Biochemist: The target is a ClpX-type ZB domain-containing protein from Listeria booriae, possibly just one domain of it.

Target sequence: MNNEIVSLYESFNKDGLALFTNKLIWFINKHKQIFSKFVFEDTLNEIKKFDAADFYLGTSEDNLEEVISSYSKQMKNATEERICYNVIHLIWDITTFMTQEVCPSCQDENLKIASSVDKTKIYKVCDNCLFTLLDNIFIDRPQEMIPATKEQVNDTEIR

Starting minibinder: RSYFRRRLLFFLYFFLFFFLSKNGLSVTAREAREIVKEFIALVDDDEDDVFERFRRYLEDYFNR

Predicted starting complex, target first:
């Protein structure tokens, strides 16, 4: 597990964002029994079906290459739990569309477009303070969210 | 600092929501933020077992 994710991360610059994302999804599928210990089962079931082509790929990090290089070093001796959360964070950061709307609650981050696990609801959410909108109405953040697809993002007025 | 804090925040929020669900607990988003913020103030950045320490912190928090 450790050497495998390190090798995957070390290839990021060669692979580019789309291939790297699909390699992360493949890694999750390969190790699904381990991931199921730390990730909601319904969320994990959806992530296993992801294809990078279905998402607007990006990052909220100033330099994703440096982040992944740092993660590569940290993963050499990381626990399974730390590896799983690290991979899930990268999936979230890369596949979740970040809008240009500043969070009205904390003003420190831009809102992201997320989906309910059953894909029936589209949220705007803040990673920093958990501020969440459903249909422009403030709600408490749901415990489970997944990245919204291109199709879901396009169906909003946020573009 | 804010760069590291963002990554740690994601890890701890994800862990917290999973912990809450497994234990039949719930909190508001404000409460979740305060729990995580208080824990971050207690730990050094590069702890090998941060999730085990957070699990114990949460167990104490909800069992008092």
């Amino acid at each position: 597990m450790n050497n495998e994710i390190v090798s995957l991360y070390e290839s990021f610059n060669k692979d580019g964002l789309a291939l790297f994302t699909n390699k992360l999804i493949w890694f999750i599928n390969k190790h699904k029994q381990i991931f199921s210990k730390f990730v909601f089962e319904d969320t994990l079931n959806e992530i296993k079906k992801f294809d990078a082509a279905d998402f607007y790929l990006g990052t909220s990090e100033d330099n994703l290459e440096e982040v992944i290089s740092s993660y590569s070093k940290q993963m050499k001796n990381a626990t399974e739990e730390r590896i799983c959360y690290n991979v899930i964070h990268l999936i979230w950061d890369i596949t979740t569309f970040m809008t240009q709307e500043v969070c009205p609650s904390c003003q420190d981050e831009n809102l992201k477009i997320a989906s309910s696990v059953d894909k029936t609801k589209i949220y705007k959410v803040c990673d920093n303070c958990l501020f969440t909108l459903l249909d422009n109405i403030f709600i408490d953040r749901p415990q489970e969210m997944i990245p919204a697809t291109k199709e879901q993002v396009n169906d909003t007025e946020i573009r | 600092r804010s760069y590291f804090r963002r990554r740690l925040l994601f890890f701890l929020y994800f862990f917290l929501f999973f912990f809450l669900s497994k234990n039949g607990l719930s909190v508001t988003a404000r409460e979740a933020r305060e729990i995580v913020k208080e824990f971050i103030a207690l730990v050094d950045d590069d702890e090998d077992d941060v999730f085990e320490r957070f699990r114990r912190y949460l167990e104490d928090y909800f069992n008092r």

How does the binder sit?

Structural biologist: All structures and outcomes here are computed from modelled interfaces, not measured. The binder's first helix lays aromatic side chains along the target, from Y71 and H89 past Y85 to F40 and L130. Its second helix reaches target C129, and its third meets E81, R82 and Y85.

Biochemist: Binder R55, in the third helix, forms a salt bridge with target E81. Does R55→N make binding less effective?

Structural biologist: Yes, it is predicted to be less effective, and the binder has no reliable placement. Short, neutral asparagine probably cannot replace the charge pairing.

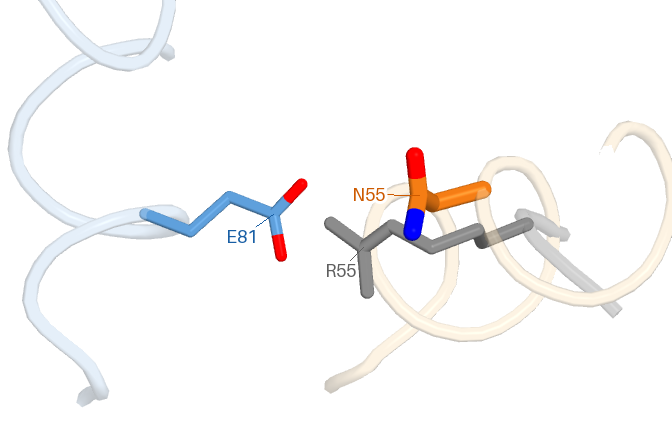
R55→N beside target E81, with the old side chain gray, the new one orange and target residues blue. In every panel, a dashed line is a polar contact in that particular model; the text counts only contacts that most of the models share.

Biochemist: F18, in the first helix, rests against target K37, F38, V39 and F40. How does F18→L fare against the baseline, our best design so far?

Structural biologist: It fares worse in the prediction, with an uncertain binding position. Leucine is still hydrophobic, so this patch may need the ring's breadth.

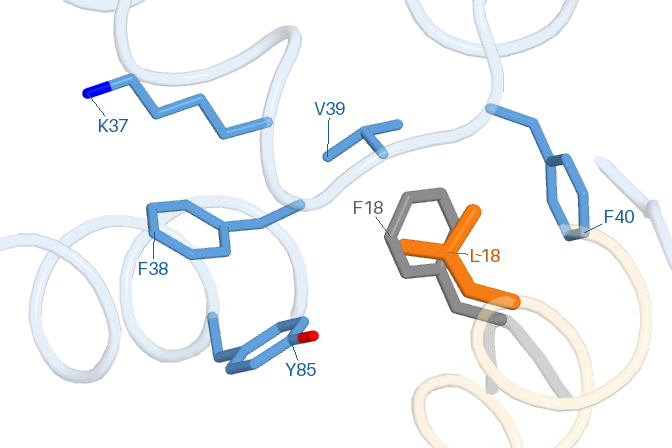
F18→L with target K37, F38, V39, F40 and Y85.

Biochemist: Loop residue D45 has no lasting contact with the target. Where does D45→P land relative to the baseline?

Structural biologist: Above it, by prediction, so it becomes the baseline. Proline only grazes target R82, which hardly explains the gain; it may stiffen the loop.

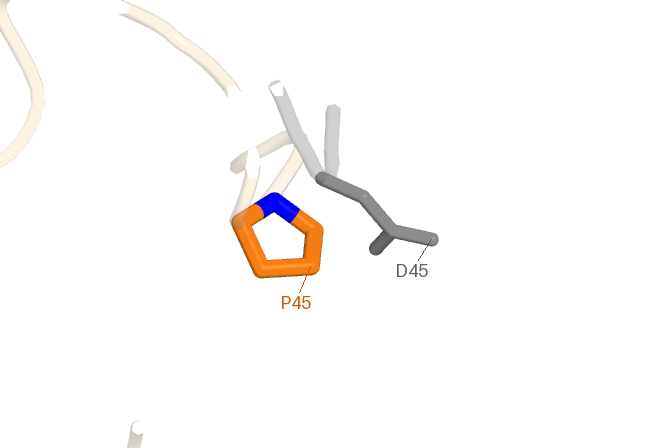
D45→P, with no target residue close enough to draw.

Biochemist: First-helix F17 contacts target L130, R141 and Q143, while second-helix A29 brushes L130, D140 and R141. Does F17→L/A29→R weaken binding?

Structural biologist: Yes, predicted binding is far weaker, and no convincing arrangement emerges. Losing a ring and adding bulk nearby could both hurt, but this design cannot separate them.

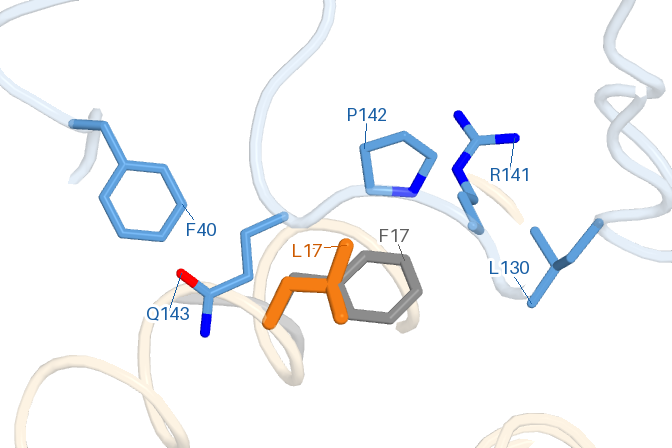
F17→L with target F40, L130, R141 and Q143.

Biochemist: How does A29→R fare alone, replacing that lightly touching alanine?

Structural biologist: It is predicted to fare worse. Arginine hydrogen-bonds to target S105 and the C129 backbone and contacts C129, L130, F131 and F138, but binder R33 loses its own bond to the C129 backbone. The long side chain may compete with R33. The double mutation's steeper drop suggests F17→L carries a cost too.

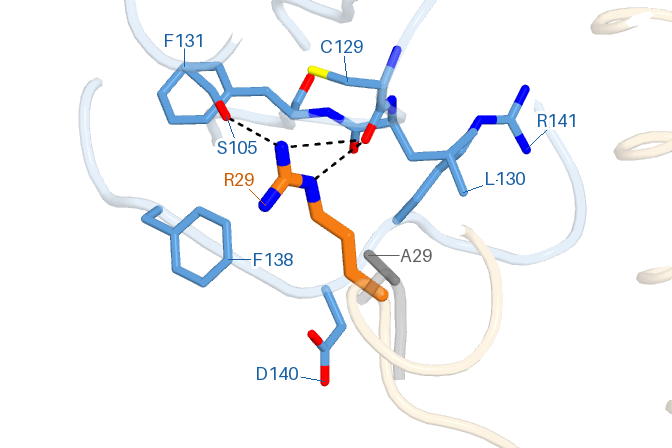
A29→R with target S105, C129, L130, F131 and F138.

Biochemist: First-helix Y13 hydrogen-bonds to the target's N128 backbone and leans on L130. Third-helix V50 skims target R82. Where does Y13→L/V50→N land?

Structural biologist: Far below the baseline in the prediction, without a dependable pose. Leucine lacks tyrosine's hydroxyl, and asparagine may destabilize the third helix, but neither mutation is isolated.

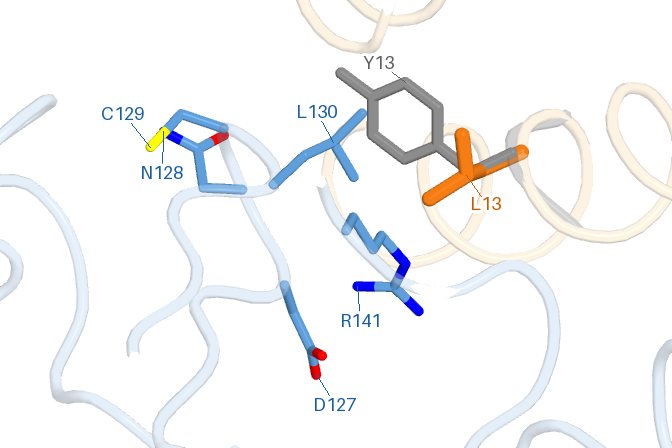
Y13→L with target D127, N128, C129 and L130.

Biochemist: F18 covers target K37 through F40, and loop residue P45 just reaches R82. Does F18→L/P45→Q make the binder less effective?

Structural biologist: Yes, it is expected to be far less effective, and its placement is unresolved. Both changes fit earlier results: leucine at 18 hurt, and proline at 45 helped.

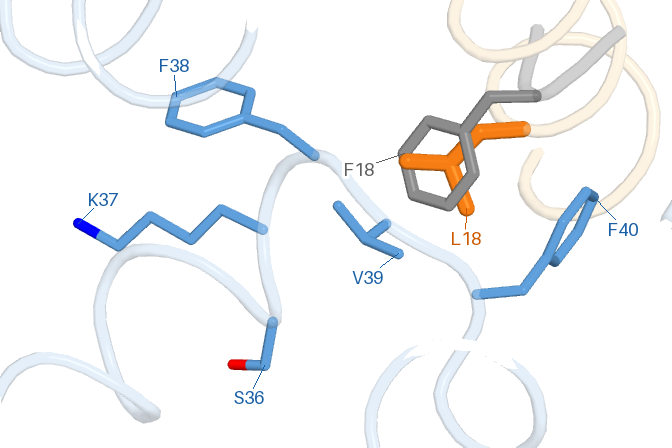
F18→L with target S36, K37, F38, V39 and F40.

Biochemist: L9, in the first helix, sits against target N128. How does L9→Y compare?

Structural biologist: It fares worse in the model. Tyrosine makes only glancing contact with target D127 and N128, and binder F51 loses contact with E81. The larger ring may fit poorly and shift the binder.

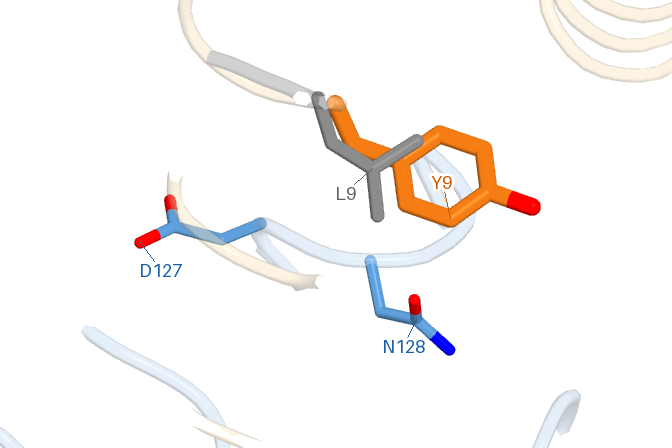
L9→Y with target D127 and N128.

Biochemist: Loop residue E47 hydrogen-bonds through its backbone to target R82. Where does E47→D land?

Structural biologist: Above the baseline in the prediction, so it is kept alongside P45. Aspartate retains the negative charge but only brushes R82 here, so the contacts don't explain the improvement.

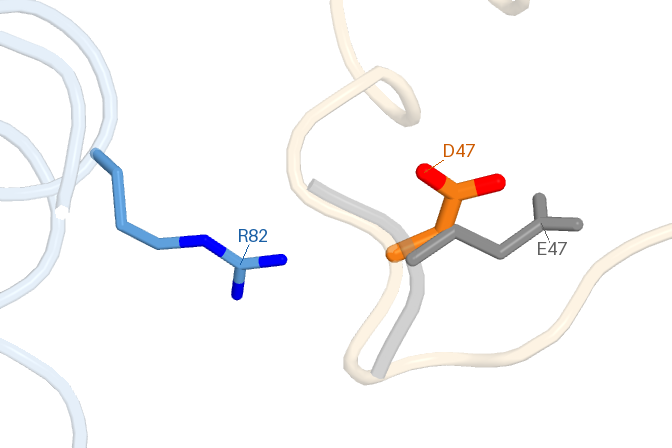
E47→D beside target R82.

Biochemist: In the first helix, F15 lies against target Y85, and F18 against K37 through F40. Does F15→K/F18→K weaken binding?

Structural biologist: Yes, predicted binding is much weaker. K15 forms a salt bridge with target E81, while K18 hydrogen-bonds to the K37 backbone and contacts F38 through F40. Binder R6 gains a bridge to E61, but R55 loses its bridge to E81 and F14 leaves I88. The polar contacts probably cannot repay the lost aromatic packing, though each mutation's share is unknown.

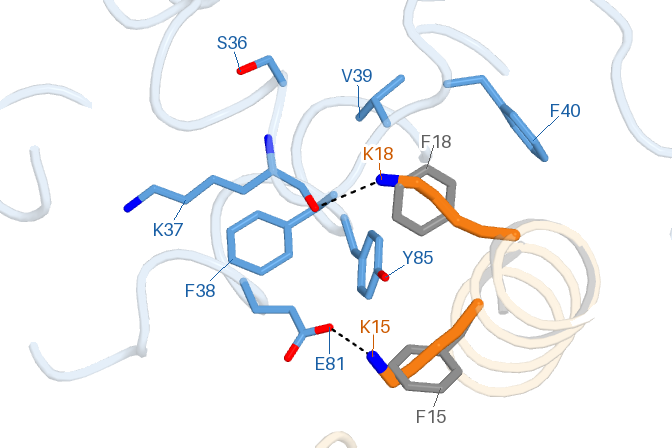
F15→K/F18→K with target K37, F38, V39, F40, E81 and Y85.

Biochemist: Y3, early in the first helix, contacts target D62, V67, Y71 and H89. How does Y3→L fare?

Structural biologist: Worse, by prediction. Leucine merely grazes target E61 and V67. Binder R6 gains a salt bridge with E61, but R7 loses its hydrogen bond to Q74. Leucine seems too small to span this site.

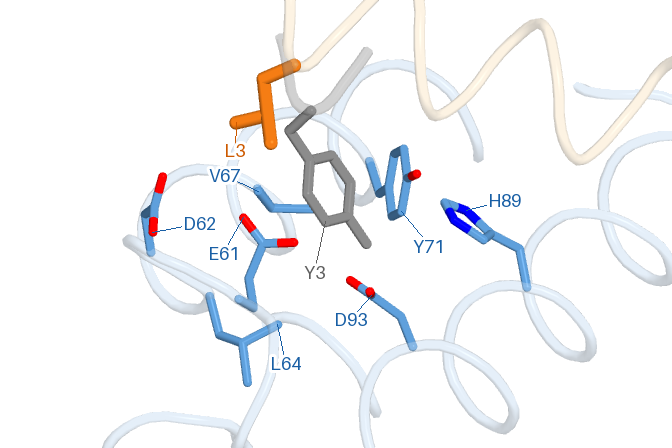
Y3→L with target E61, D62, V67, Y71 and H89.

Biochemist: First-helix F10 nestles against target I88, H89 and W92. Where does F10→K land?

Structural biologist: About on par in the prediction, and the baseline keeps F10. Lysine forms a salt bridge with target E109 and contacts D127. Binder F14 picks up H89 and W92, and R7 trades its Q74 bond for a bridge to E61, while Y3 loses V67. These gains and losses may roughly cancel.

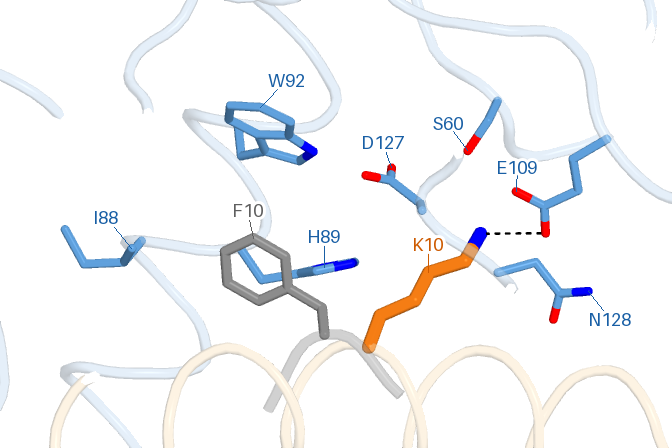
F10→K with target I88, H89, W92, E109 and D127.

Biochemist: Back to A29, with its faint contacts to target L130, D140 and R141. Does A29→T make binding less effective?

Structural biologist: No, it is predicted to be far more effective, and it becomes the baseline. Threonine fits against L130, hydrogen-bonds through its backbone to D140, and bonds to the R141 backbone. Given arginine's result, the site seems to suit a compact polar side chain.

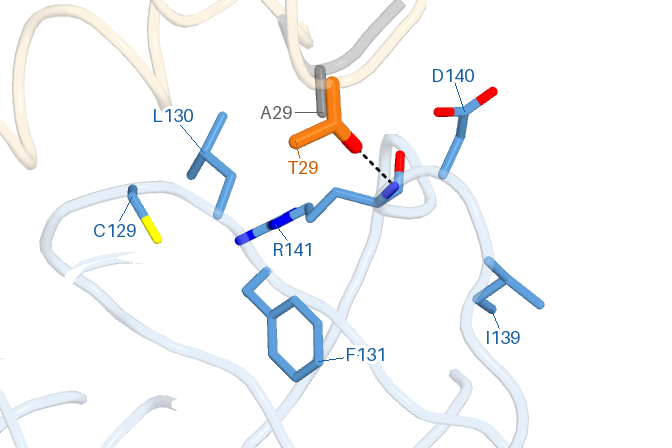
A29→T with target L130, D140 and R141.

Biochemist: R1, at the binder's N-terminus, has no persistent target contact. First-helix F14 touches target V39, Y85 and I88. How does R1→M/F14→S fare?

Structural biologist: It is predicted to fare better, and both mutations carry forward. Methionine lies against target E109 and N128, while serine keeps only Y85. The new terminal contact might outweigh the lost ring, or the smaller residue might ease the fit; neither can be credited alone.

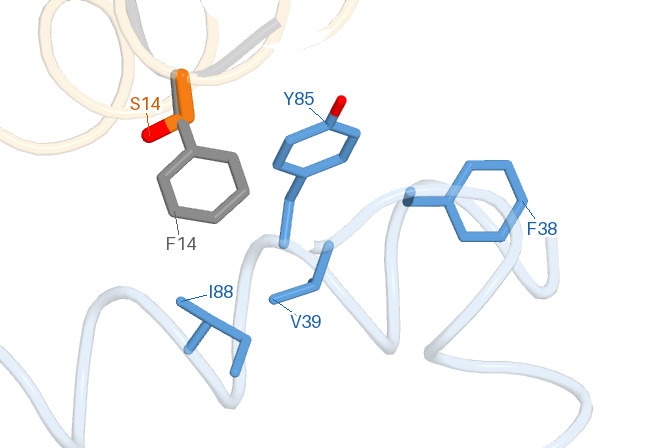
F14→S with target V39, Y85 and I88.

Biochemist: Y3 now contacts target E61, V67, Y71, H89 and D93, with a hydrogen bond to D93. Where does Y3→L land on this baseline?

Structural biologist: Below it, by prediction. Leucine reaches just D62 and V67, and binder F4 loses target Y71. Both comparisons suggest tyrosine's reach matters, and here its hydroxyl may help too.

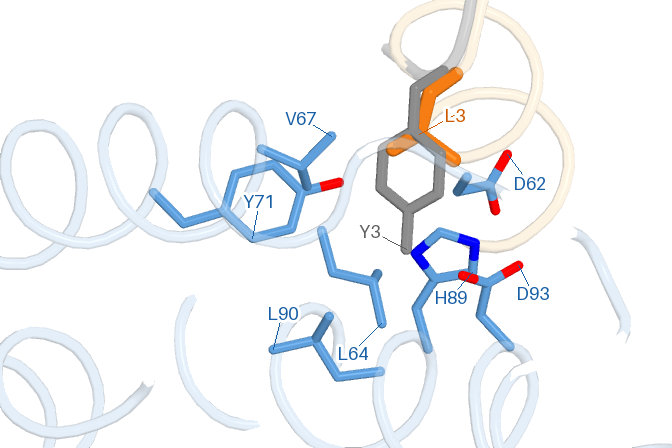
Y3→L with target D62, V67, Y71, H89 and D93.

Biochemist: First-helix R7 lies along target Y71 and H89 and hydrogen-bonds to Q74, close to the like-charged R82. Does R7→I weaken binding?

Structural biologist: Yes, predicted binding is weaker. Isoleucine retains only Y71, although binder R6 gains a salt bridge with E61. Arginine's length and hydrogen bond apparently outweigh any repulsion from R82.

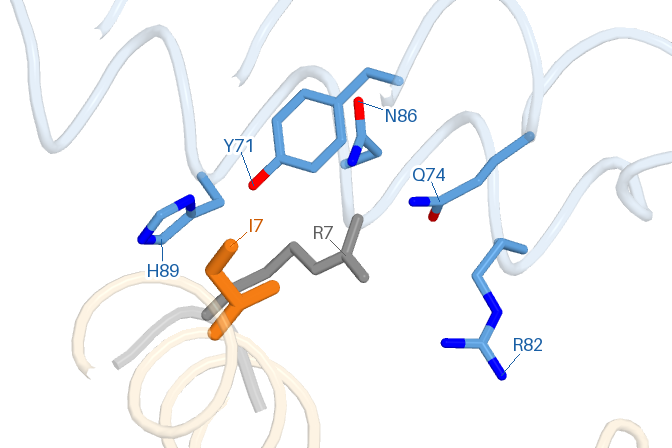
R7→I with target Y71, Q74, R82 and H89.

Biochemist: Which design is best overall?

Structural biologist: The one carrying R1→M/F14→S/A29→T/D45→P/E47→D. It is predicted to bind far better than the starting design, with a confidently modelled interface.

Its sequence: MSYFRRRLLFFLYSFLFFFLSKNGLSVTTREAREIVKEFIALVDPDDDDVFERFRRYLEDYFNR

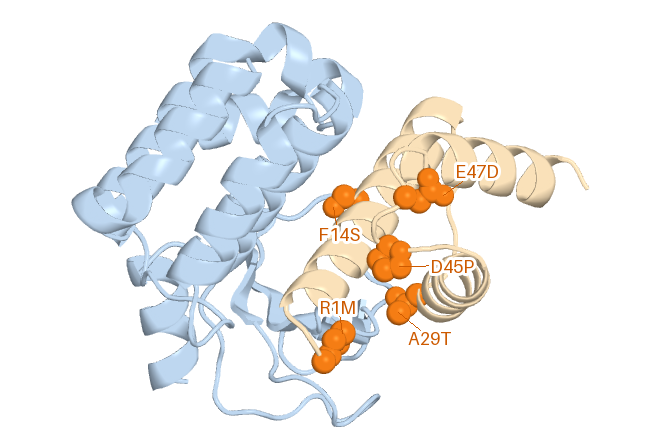
The final complex, with the target pale blue, the binder pale orange and side chains that differ from the start as orange spheres.

Biochemist: So what does this target want from a binder?

Structural biologist: The predictions favor a largely aromatic first helix, with tyrosine at 3 reaching target Y71, H89 and D93, and phenylalanine at 18 covering K37 through F40. Binder R7 supplies a long polar link to Q74, and leucine suits 9 better than tyrosine. Y13, F15 and F17 also look worth keeping, though they are changed only in pairs. Not every ring is needed: 10 tolerates lysine, and 14 accepts serine alongside M1.

Beyond that helix, they favor threonine at 29, bonding with target D140 and R141, and proline at 45 and aspartate at 47 near R82. Arginine beats asparagine at 55, although its salt bridge is absent from the final model. They disfavor leucine at 3 or 18, isoleucine at 7, arginine at 29, and lysines at 15 and 18 together, even where the replacement makes new contacts.